Client: My target is a bacterial Peptidase M15A C-terminal domain-containing protein: MRVRYLSWRRVPLAVVEWHPAMLFAHEVVDRVYRKFTGEDAMLTAAQEDAHGEHSLHFGIEDDPRCRAADYADDGVDDRGAVLTETRARLGSEFDVVWEGDHLHVEYDPEP

My starting design is an 88-residue minibinder: MTEEERDKLLDRLEALFKNFKSKKRAKKAKKKGITAKEYLYEGFQEILEAKKKGEDIENYDYDEDIDPEILEAMKIFAELMKEMDKNN

The predicted pose of the binder on its target:
């Protein structure tokens, strides 16, 4: 069963082992959501809802820390603006895309 | 800390990520076999581990020869982690 509408701040650190880049991303996404919706973002997925073992939600082979998060689209009227500002603030080490009803953010640095 | 103050810290942290000079950090990261930015995130991880143990991250014992940009970024991260506990 999927747990929706949790702030990342309410997810216990014992439950999701975030890569620290994702903590930076959470702060940025919350700021962007406050600007465009008036509220912090709410998670739809972290590690507890990921379905593939190769997903960045479960990290990489030698580092299982969570490198991706999905944020609900509730309150987002201008999806393009949210996407553009989130990408601009996080920079090129993050992939940011809309995937259906959520914003998908992942830490995927290029060599 | 107010939302405005937190946003100013995030602005500075974002700027540090965008303007990282890799020259000094590349040497230290090369010794560890990681990128300069991965080296910074290992510093963030140290602060996160200290916080999970209940240690005082305001007085975290930073290395004396730490790169000033890394030091500033780690201190900003430590401030942001204080805000996380207020809501958990």
């Amino acid at each position: 069963m999927r747990v929706r509408y949790l702030s990342w701040r309410r997810v216990p650190l014992a439950v999701v082992e975030w890569h620290p880049a994702m903590l930076f991303a959470h702060e940025v996404v919350d700021r962007v959501y406050r600007k465009f919706t008036g509220e912090d973002a709410m998670l739809t997925a972290a590690q507890e809802d990921a379905h593939g073992e190769h997903s960045l939600h479960f990290g990489i082979e030698d580092d299982p820390r969570c490198r991706a998060a999905d944020y609900a689209d509730d309150g987002v009227d201008d999806r393009g603006a949210v996407l553009t500002e989130t990408r601009a603030r996080l920079g090129s080490e993050f992939d940011v895309v809309w995937e259906g009803d959520h914003l998908h953010v992942e830490y995927d640095p290029e060599p | 800390m107010t939302e405005e103050e937190r946003d100013k810290l995030l602005d500075r942290l974002e700027a540090l990520f965008k303007n990282f000079k890799s020259k000094k950090r590349a040497k230290k990261a090369k010794k560890k076999g990681i990128t300069a930015k991965e080296y910074l995130y290992e510093g963030f991880q140290e602060i996160l581990e200290a916080k999970k143990k209940g240690e005082d991250i305001e007085n975290y014992d930073y290395d004396e020869d730490i790169d000033p940009e890394i030091l500033e970024a780690m201190k900003i991260f430590a401030e942001l982690m204080k805000e996380m506990d207020k809501n958990n």

How does it sit?

Consultant: Every structure and outcome here is computed, and none is measured. The binder's first helix lays Leu10, Leu13 and Phe17 along target Phe24 and Glu27, while binder Arg6, Asp7, Asp11 and Glu14 form salt bridges nearby. Its third and fourth helices cover target Pro20 and Leu23.

Client: Does E14L+Q45F damage the interface?

Consultant: Yes, predicted binding suffers badly. Binder Glu14 pairs with target Arg89, and binder Gln45 hydrogen-bonds to target Arg65. Hydrophobic replacements can do neither, which may explain the loss, but this candidate has no reliable modelled placement.

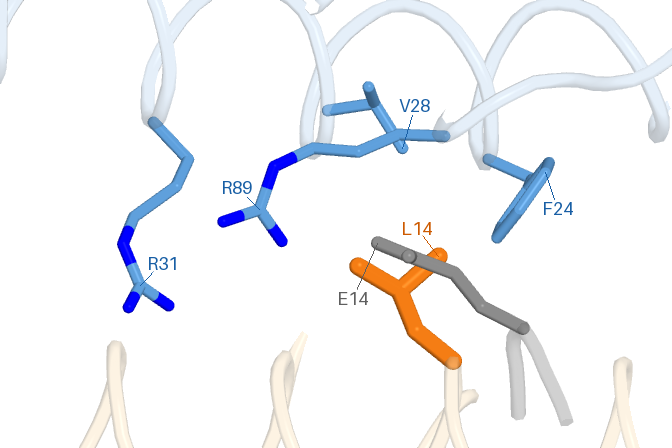
E14L near target Phe24 and Arg89, with the old side chain gray, the new one orange and target residues blue. Only one of the repeated predictions is pictured each time, with dashes for its possible hydrogen bonds; a bond that most other predictions lack is treated as absent in the text.

Client: Does L13Y+Y41K undermine what the parent sequence does well?

Consultant: Yes, severely, by prediction. Binder Leu13 rests on target Phe24, and binder Tyr41 spans target His19, Pro20, Ala21 and Tyr107. The mutations enlarge the former and swap the latter's ring for a charged chain. The docking is too uncertain to show new contacts.

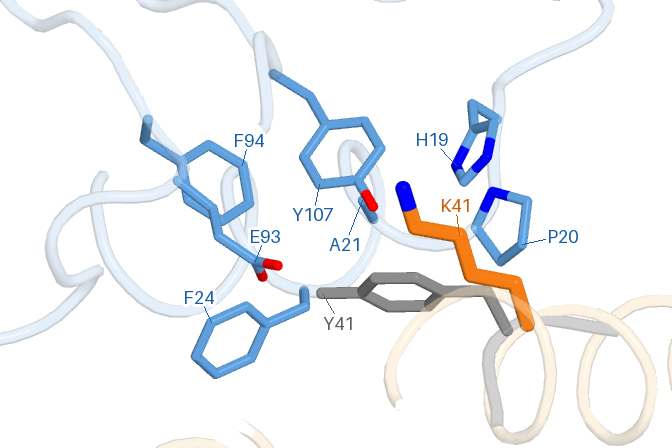
Y41K, laid onto the earlier pose, near target His19, Pro20 and Tyr107.

Client: True or false: R6L+N88K binds less tightly.

Consultant: True, much less tightly in the model. Leucine drops binder Arg6's salt bridge to target Glu27, and binder Asp7 loses its backbone hydrogen bond and packing with target Arg31. Binder Lys88, like the asparagine before it, only grazes the target.

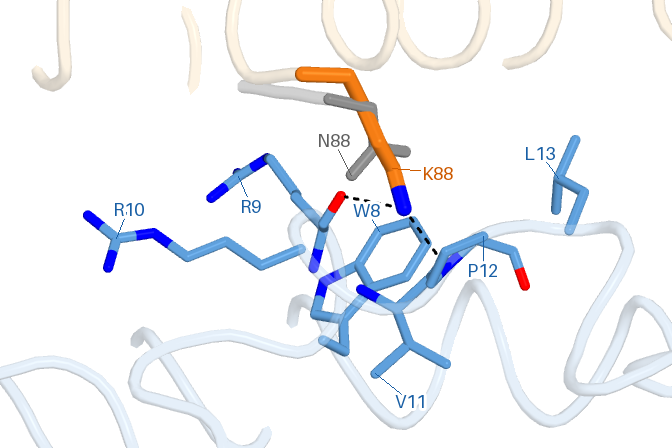
N88K near target Arg9, Arg10 and Val11.

Client: Would ordering E14D+Q45N give me a better binder?

Consultant: No, expect a much worse one. Both side chains keep their chemistry but lose a carbon. Binder Asn45 still hydrogen-bonds to target Arg65 but leaves target Pro20, binder Asp14 loses the bridge to target Arg89, and the binder shifts. Reach seems to matter.

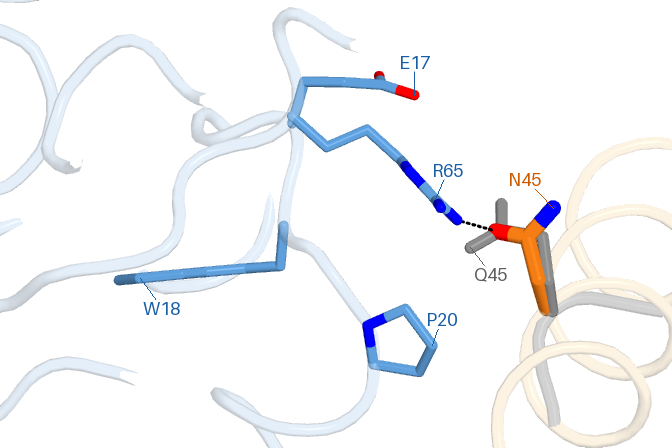
Q45N near target Pro20 and Arg65.

Client: Relative to the parent sequence, is F77N tighter or looser?

Consultant: Far looser, as predicted. Binder Phe77 covers target Leu23, whereas the small, polar asparagine makes no lasting contact. Binder Asp7's hydrogen bond to target Arg31 also goes, so the ring may steady the wider interface.

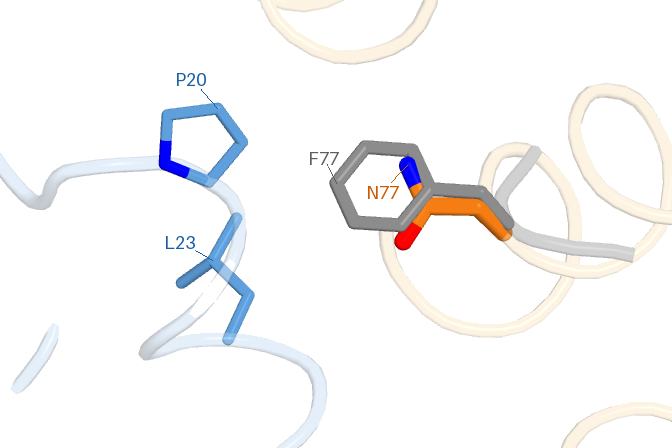
F77N near target Pro20 and Leu23.

Client: Is E14W+N87Y harmful to the interface?

Consultant: Yes, computed binding falls steeply. Binder Trp14 lies against target Arg89 but gives up the salt bridge and the contact with target Phe24. Binder Tyr87 gains a contact with target Leu13, which apparently cannot compensate, and binder Tyr41 slips off target Pro20.

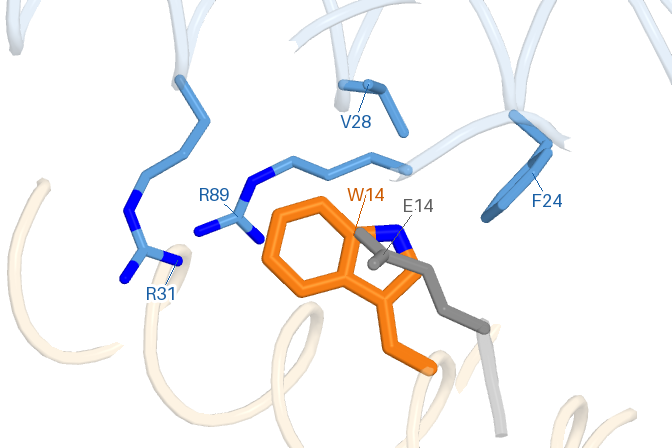
E14W near target Phe24 and Arg89.

Client: Does R6I undercut the parent sequence?

Consultant: Yes, heavily, in the prediction. Isoleucine removes binder Arg6's like-charge encounters with target Arg9 and Arg34, but also its bridge to target Glu27, and finds no stable partner. The bridge seems worth more than the repulsion costs.

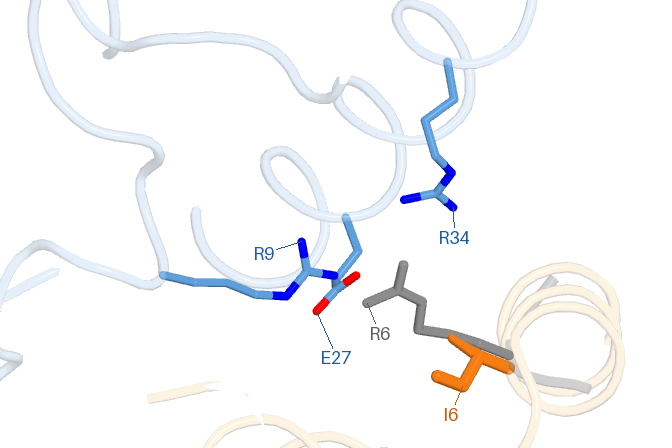
R6I near target Arg9, Glu27 and Arg34.

Client: True or false: E14W+Q45D weakens binding.

Consultant: True, the predicted weakening is large. Binder position 14 loses the acid that pairs with target Arg89. Aspartate at binder position 45 could in principle pair with target Arg65, but no dependable arrangement emerges to show that.

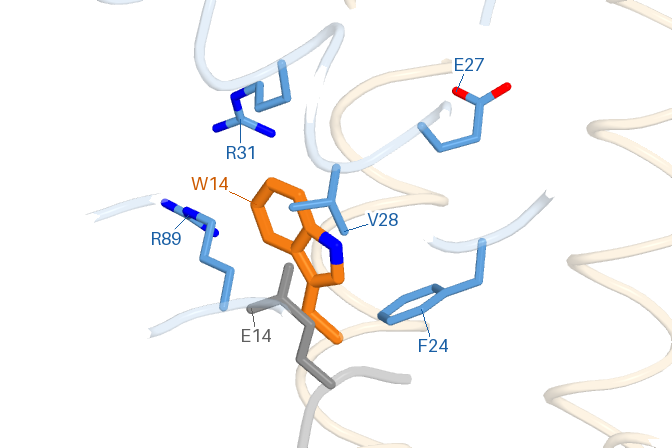
E14W near target Phe24, Arg31 and Arg89.

Client: Would F17L be a better binder to order?

Consultant: Yes, it is predicted to be better, and it becomes the parent sequence. Binder Leu17 keeps the contact with target Phe24, and binder Glu14 now reaches target Val28, although binder Lys52 loses its bridge to target Glu17. The smaller side chain may let the helix settle more snugly.

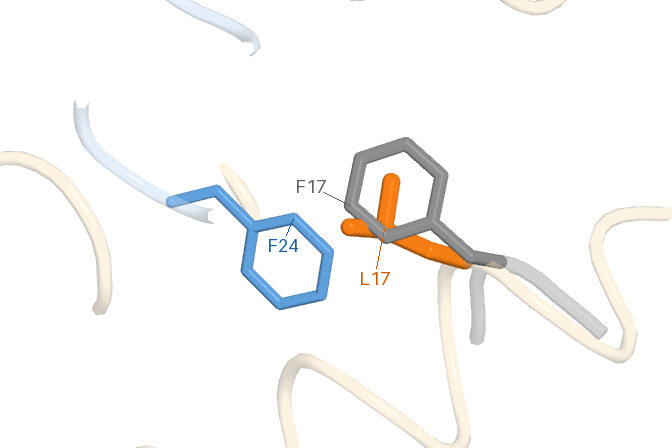
F17L beside target Phe24.

Client: Against that new parent sequence, is E38N+L48F tighter or looser?

Consultant: Looser, in the model. Binder Phe48 adds target Trp18 to leucine's contact with target Leu23, while binder Asn38 just brushes target Tyr107. Contacts shuffle elsewhere: binder Phe44 gains target Phe24 and binder Leu10 loses it. The extra bulk may disturb the fit.

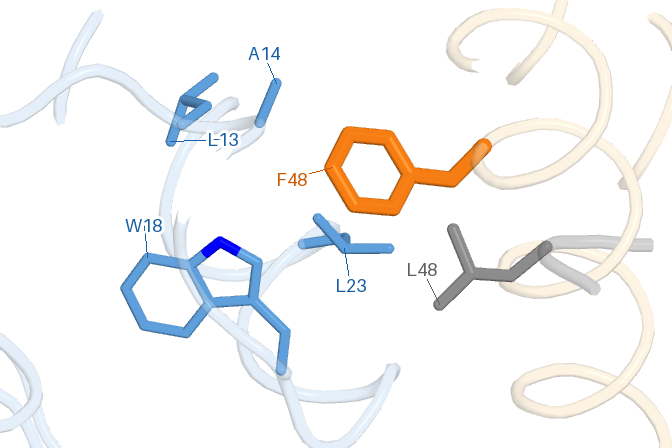
L48F near target Trp18 and Leu23.

Client: Does M84R damage the interface?

Consultant: No, predicted binding holds about level, so the parent sequence stays. Binder Arg84 keeps methionine's contact with target Leu13 and trades target Trp8 for a salt bridge to target Glu27, plausibly an even exchange.

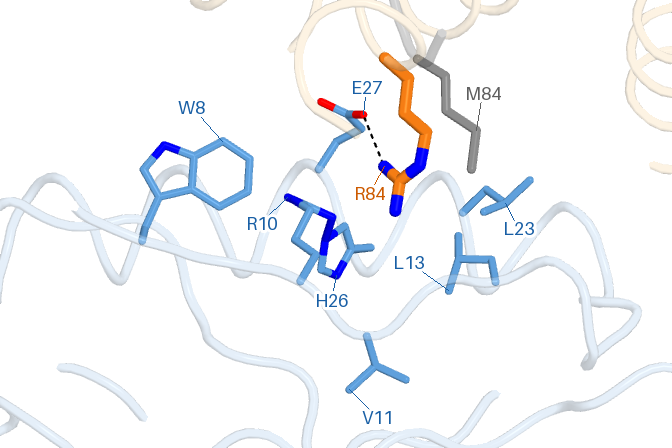
M84R near target Trp8, Leu13 and Glu27.

Client: Does K18R+N87D undermine the parent sequence?

Consultant: No, it is expected to keep pace, though it is not adopted. Binder Arg18 loses lysine's hydrogen bond to the backbone of target Ala88, and binder Asp87 sits near the like-charged target Glu27. The contacts don't explain why this costs so little.

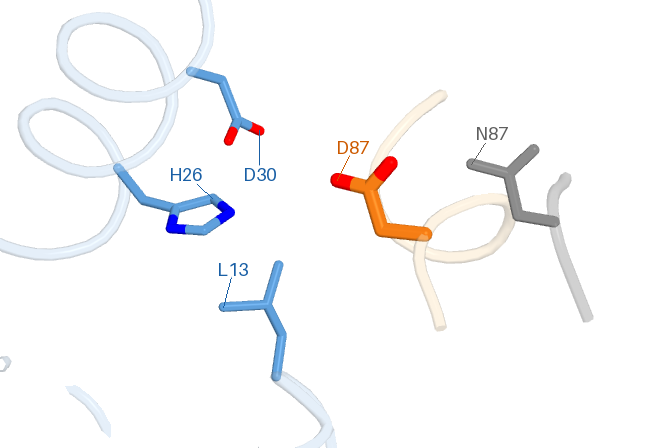
N87D near target Leu13, His26 and Asp30, with the old binder laid onto the new pose.

Client: True or false: K18F binds less tightly.

Consultant: False, modelled binding is roughly equal, and the parent sequence stands. Binder Phe18 replaces the hydrogen bond to target Ala88 with packing against target Arg89 and Gly91. This position appears tolerant.

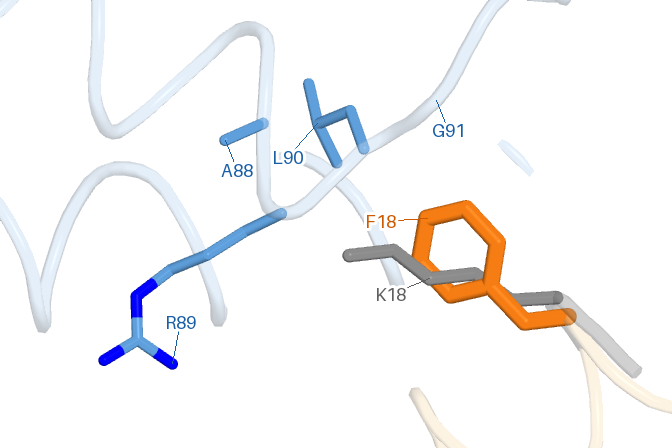
K18F near target Ala88, Arg89 and Gly91.

Client: Would ordering Q45M get me something better?

Consultant: No, a worse binder is predicted. Binder Met45 lies against target Pro20 and Arg65 but loses glutamine's hydrogen bond to the latter, and binder Tyr41 leaves target His19. Packing alone seems a poor substitute.

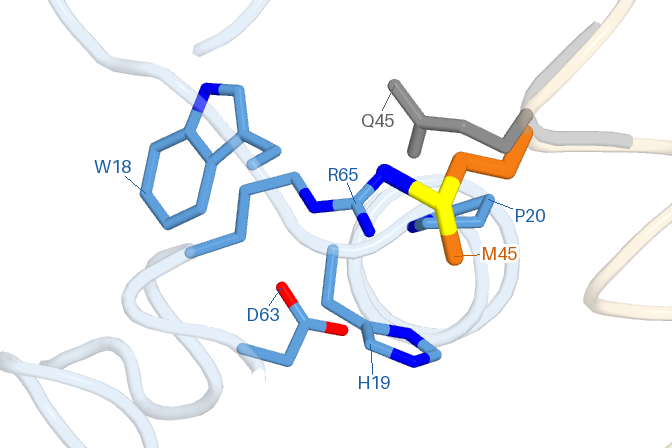
Q45M near target His19, Pro20 and Arg65.

Client: Is L17S+E38L tighter or looser?

Consultant: Looser, by prediction. Binder Ser17 scarcely reaches target Phe24, and binder position 38 has no lasting contact before or after. Binder Lys52 regains its bridge to target Glu17, but the lost hydrophobic cover probably matters more.

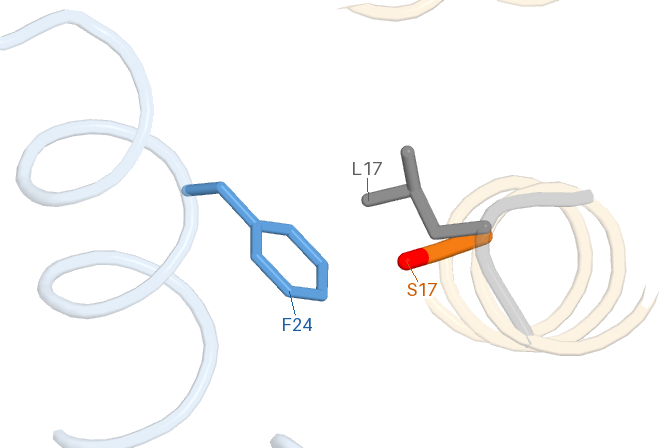
L17S beside target Phe24.

Client: Does F44Y+E83Y hurt the interface?

Consultant: Yes, binding likely suffers, the model says. Binder Tyr44 still meets target Pro20, while binder Tyr83 loses glutamate's faint contact with target Arg9. The added hydroxyl at position 44 may suit its nonpolar surroundings poorly, but the contacts give no clear cause.

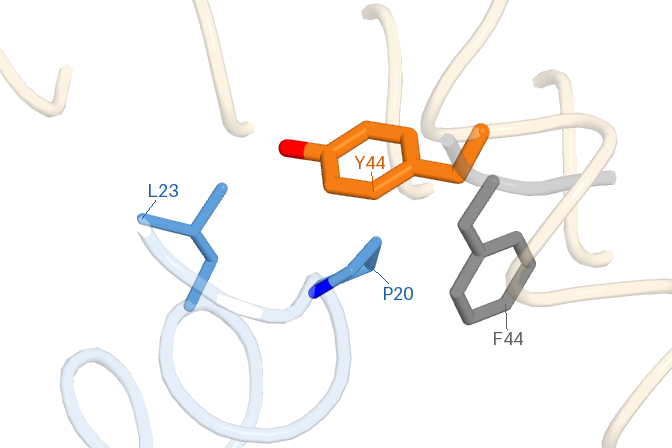
F44Y near target Pro20 and Leu23.

Client: Does R6K+F77L erode what the parent sequence does well?

Consultant: Yes, the computed loss is large. Binder Lys6 misses the bridge to target Glu27 and sits near the like-charged target Arg34. Binder Leu77 only skims target Leu23, and binder Asp7 loses its hydrogen bond and packing with target Arg31. Either mutation could contribute.

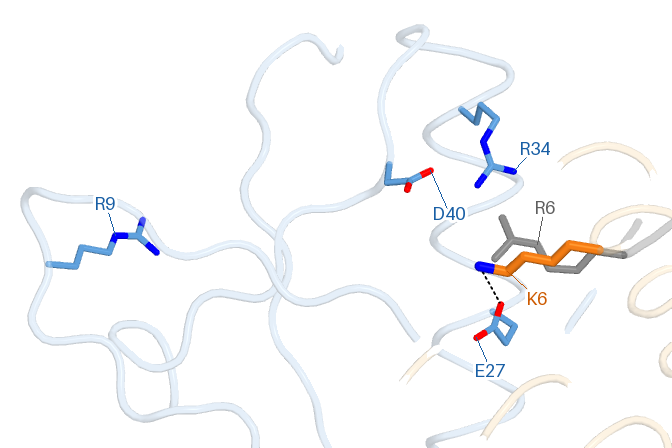
R6K near target Arg9, Glu27 and Arg34.

Client: True or false: E14R+F44Y binds less tightly.

Consultant: True, far less tightly by prediction, with no trustworthy binding geometry. Arginine at binder position 14 would face target Arg89 with a like charge, replacing a salt bridge. That is a plausible cause, though binder Phe44, on target Pro20, changes too.

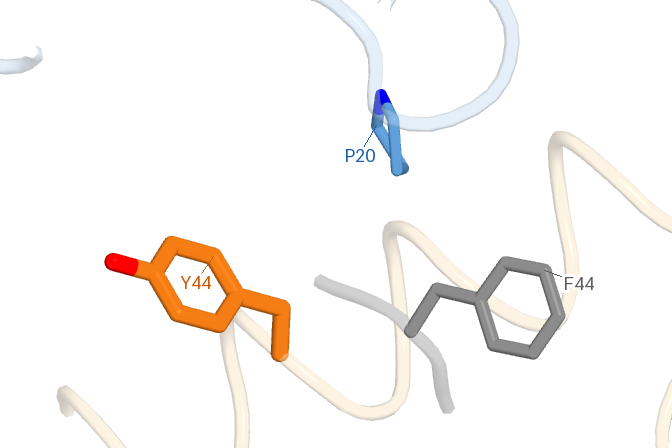
F44Y, laid onto the earlier pose, near target Pro20.

Client: Would ordering E3L+R6K give me a better binder?

Consultant: Yes, a better one is predicted, and it becomes the parent sequence. Binder Leu3 trades a salt bridge with target Arg34 for packing against it, as arginine's long aliphatic stem allows. Binder Lys6 keeps the bridge to target Glu27 this time, its like-charged neighbor now target Arg34 instead of Arg9. Binder Met84 also gains contact with target Glu27. Neither mutation can be credited alone.

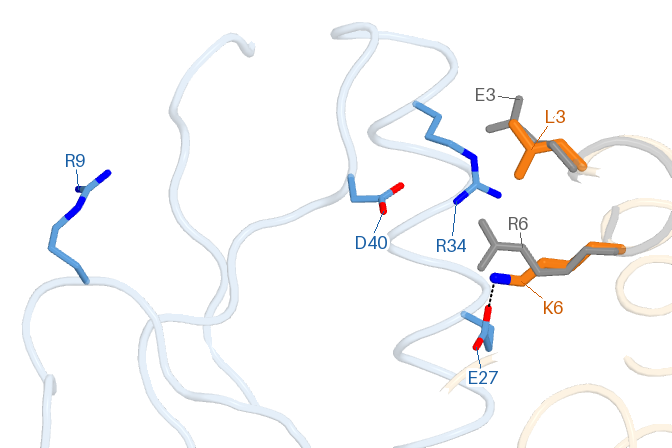
R6K and E3L near target Arg9, Glu27 and Arg34.

Client: Which design is best overall?

Consultant: The one carrying E3L+R6K+F17L, with a confidently modelled interface and better predicted binding than the start: MTLEEKDKLLDRLEALLKNFKSKKRAKKAKKKGITAKEYLYEGFQEILEAKKKGEDIENYDYDEDIDPEILEAMKIFAELMKEMDKNN

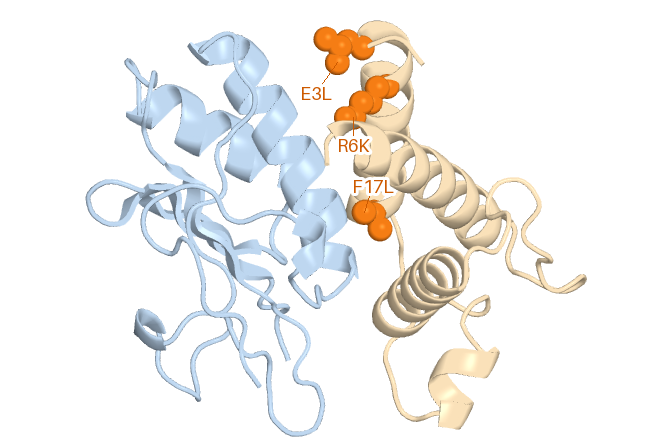
The whole final complex, with the target pale blue, the binder pale orange and side chains that differ from the start as orange spheres.

Client: So what does this target want?

Consultant: The predictions favor hydrophobic cover over target Pro20, Leu23 and Phe24, ringed by well-placed charges. On the binder, that means leucine at 17, phenylalanine at 77, and keeping Leu13, Tyr41, Phe44 and Leu48, although those four change only in paired mutations. Binder Leu10 and Met81 complete the patch but are untested.

Around it, they favor a positive side chain at binder position 6 that reaches target Glu27, and binder Gln45 hydrogen-bonding to target Arg65. Binder Asp7, Asp11 and Glu14 face target Arg31, Arg34 and Arg89; every candidate replacing Glu14 fares far worse, though always with a second mutation. Binder Leu3 suits target Arg34, at least alongside Lys6, and binder positions 18, 84 and 87 show some latitude.

They argue against small polar residues in the hydrophobic patch, hydrophobic ones at binder positions 6, 14 or 45, and shortening the side chains that reach the target's arginines.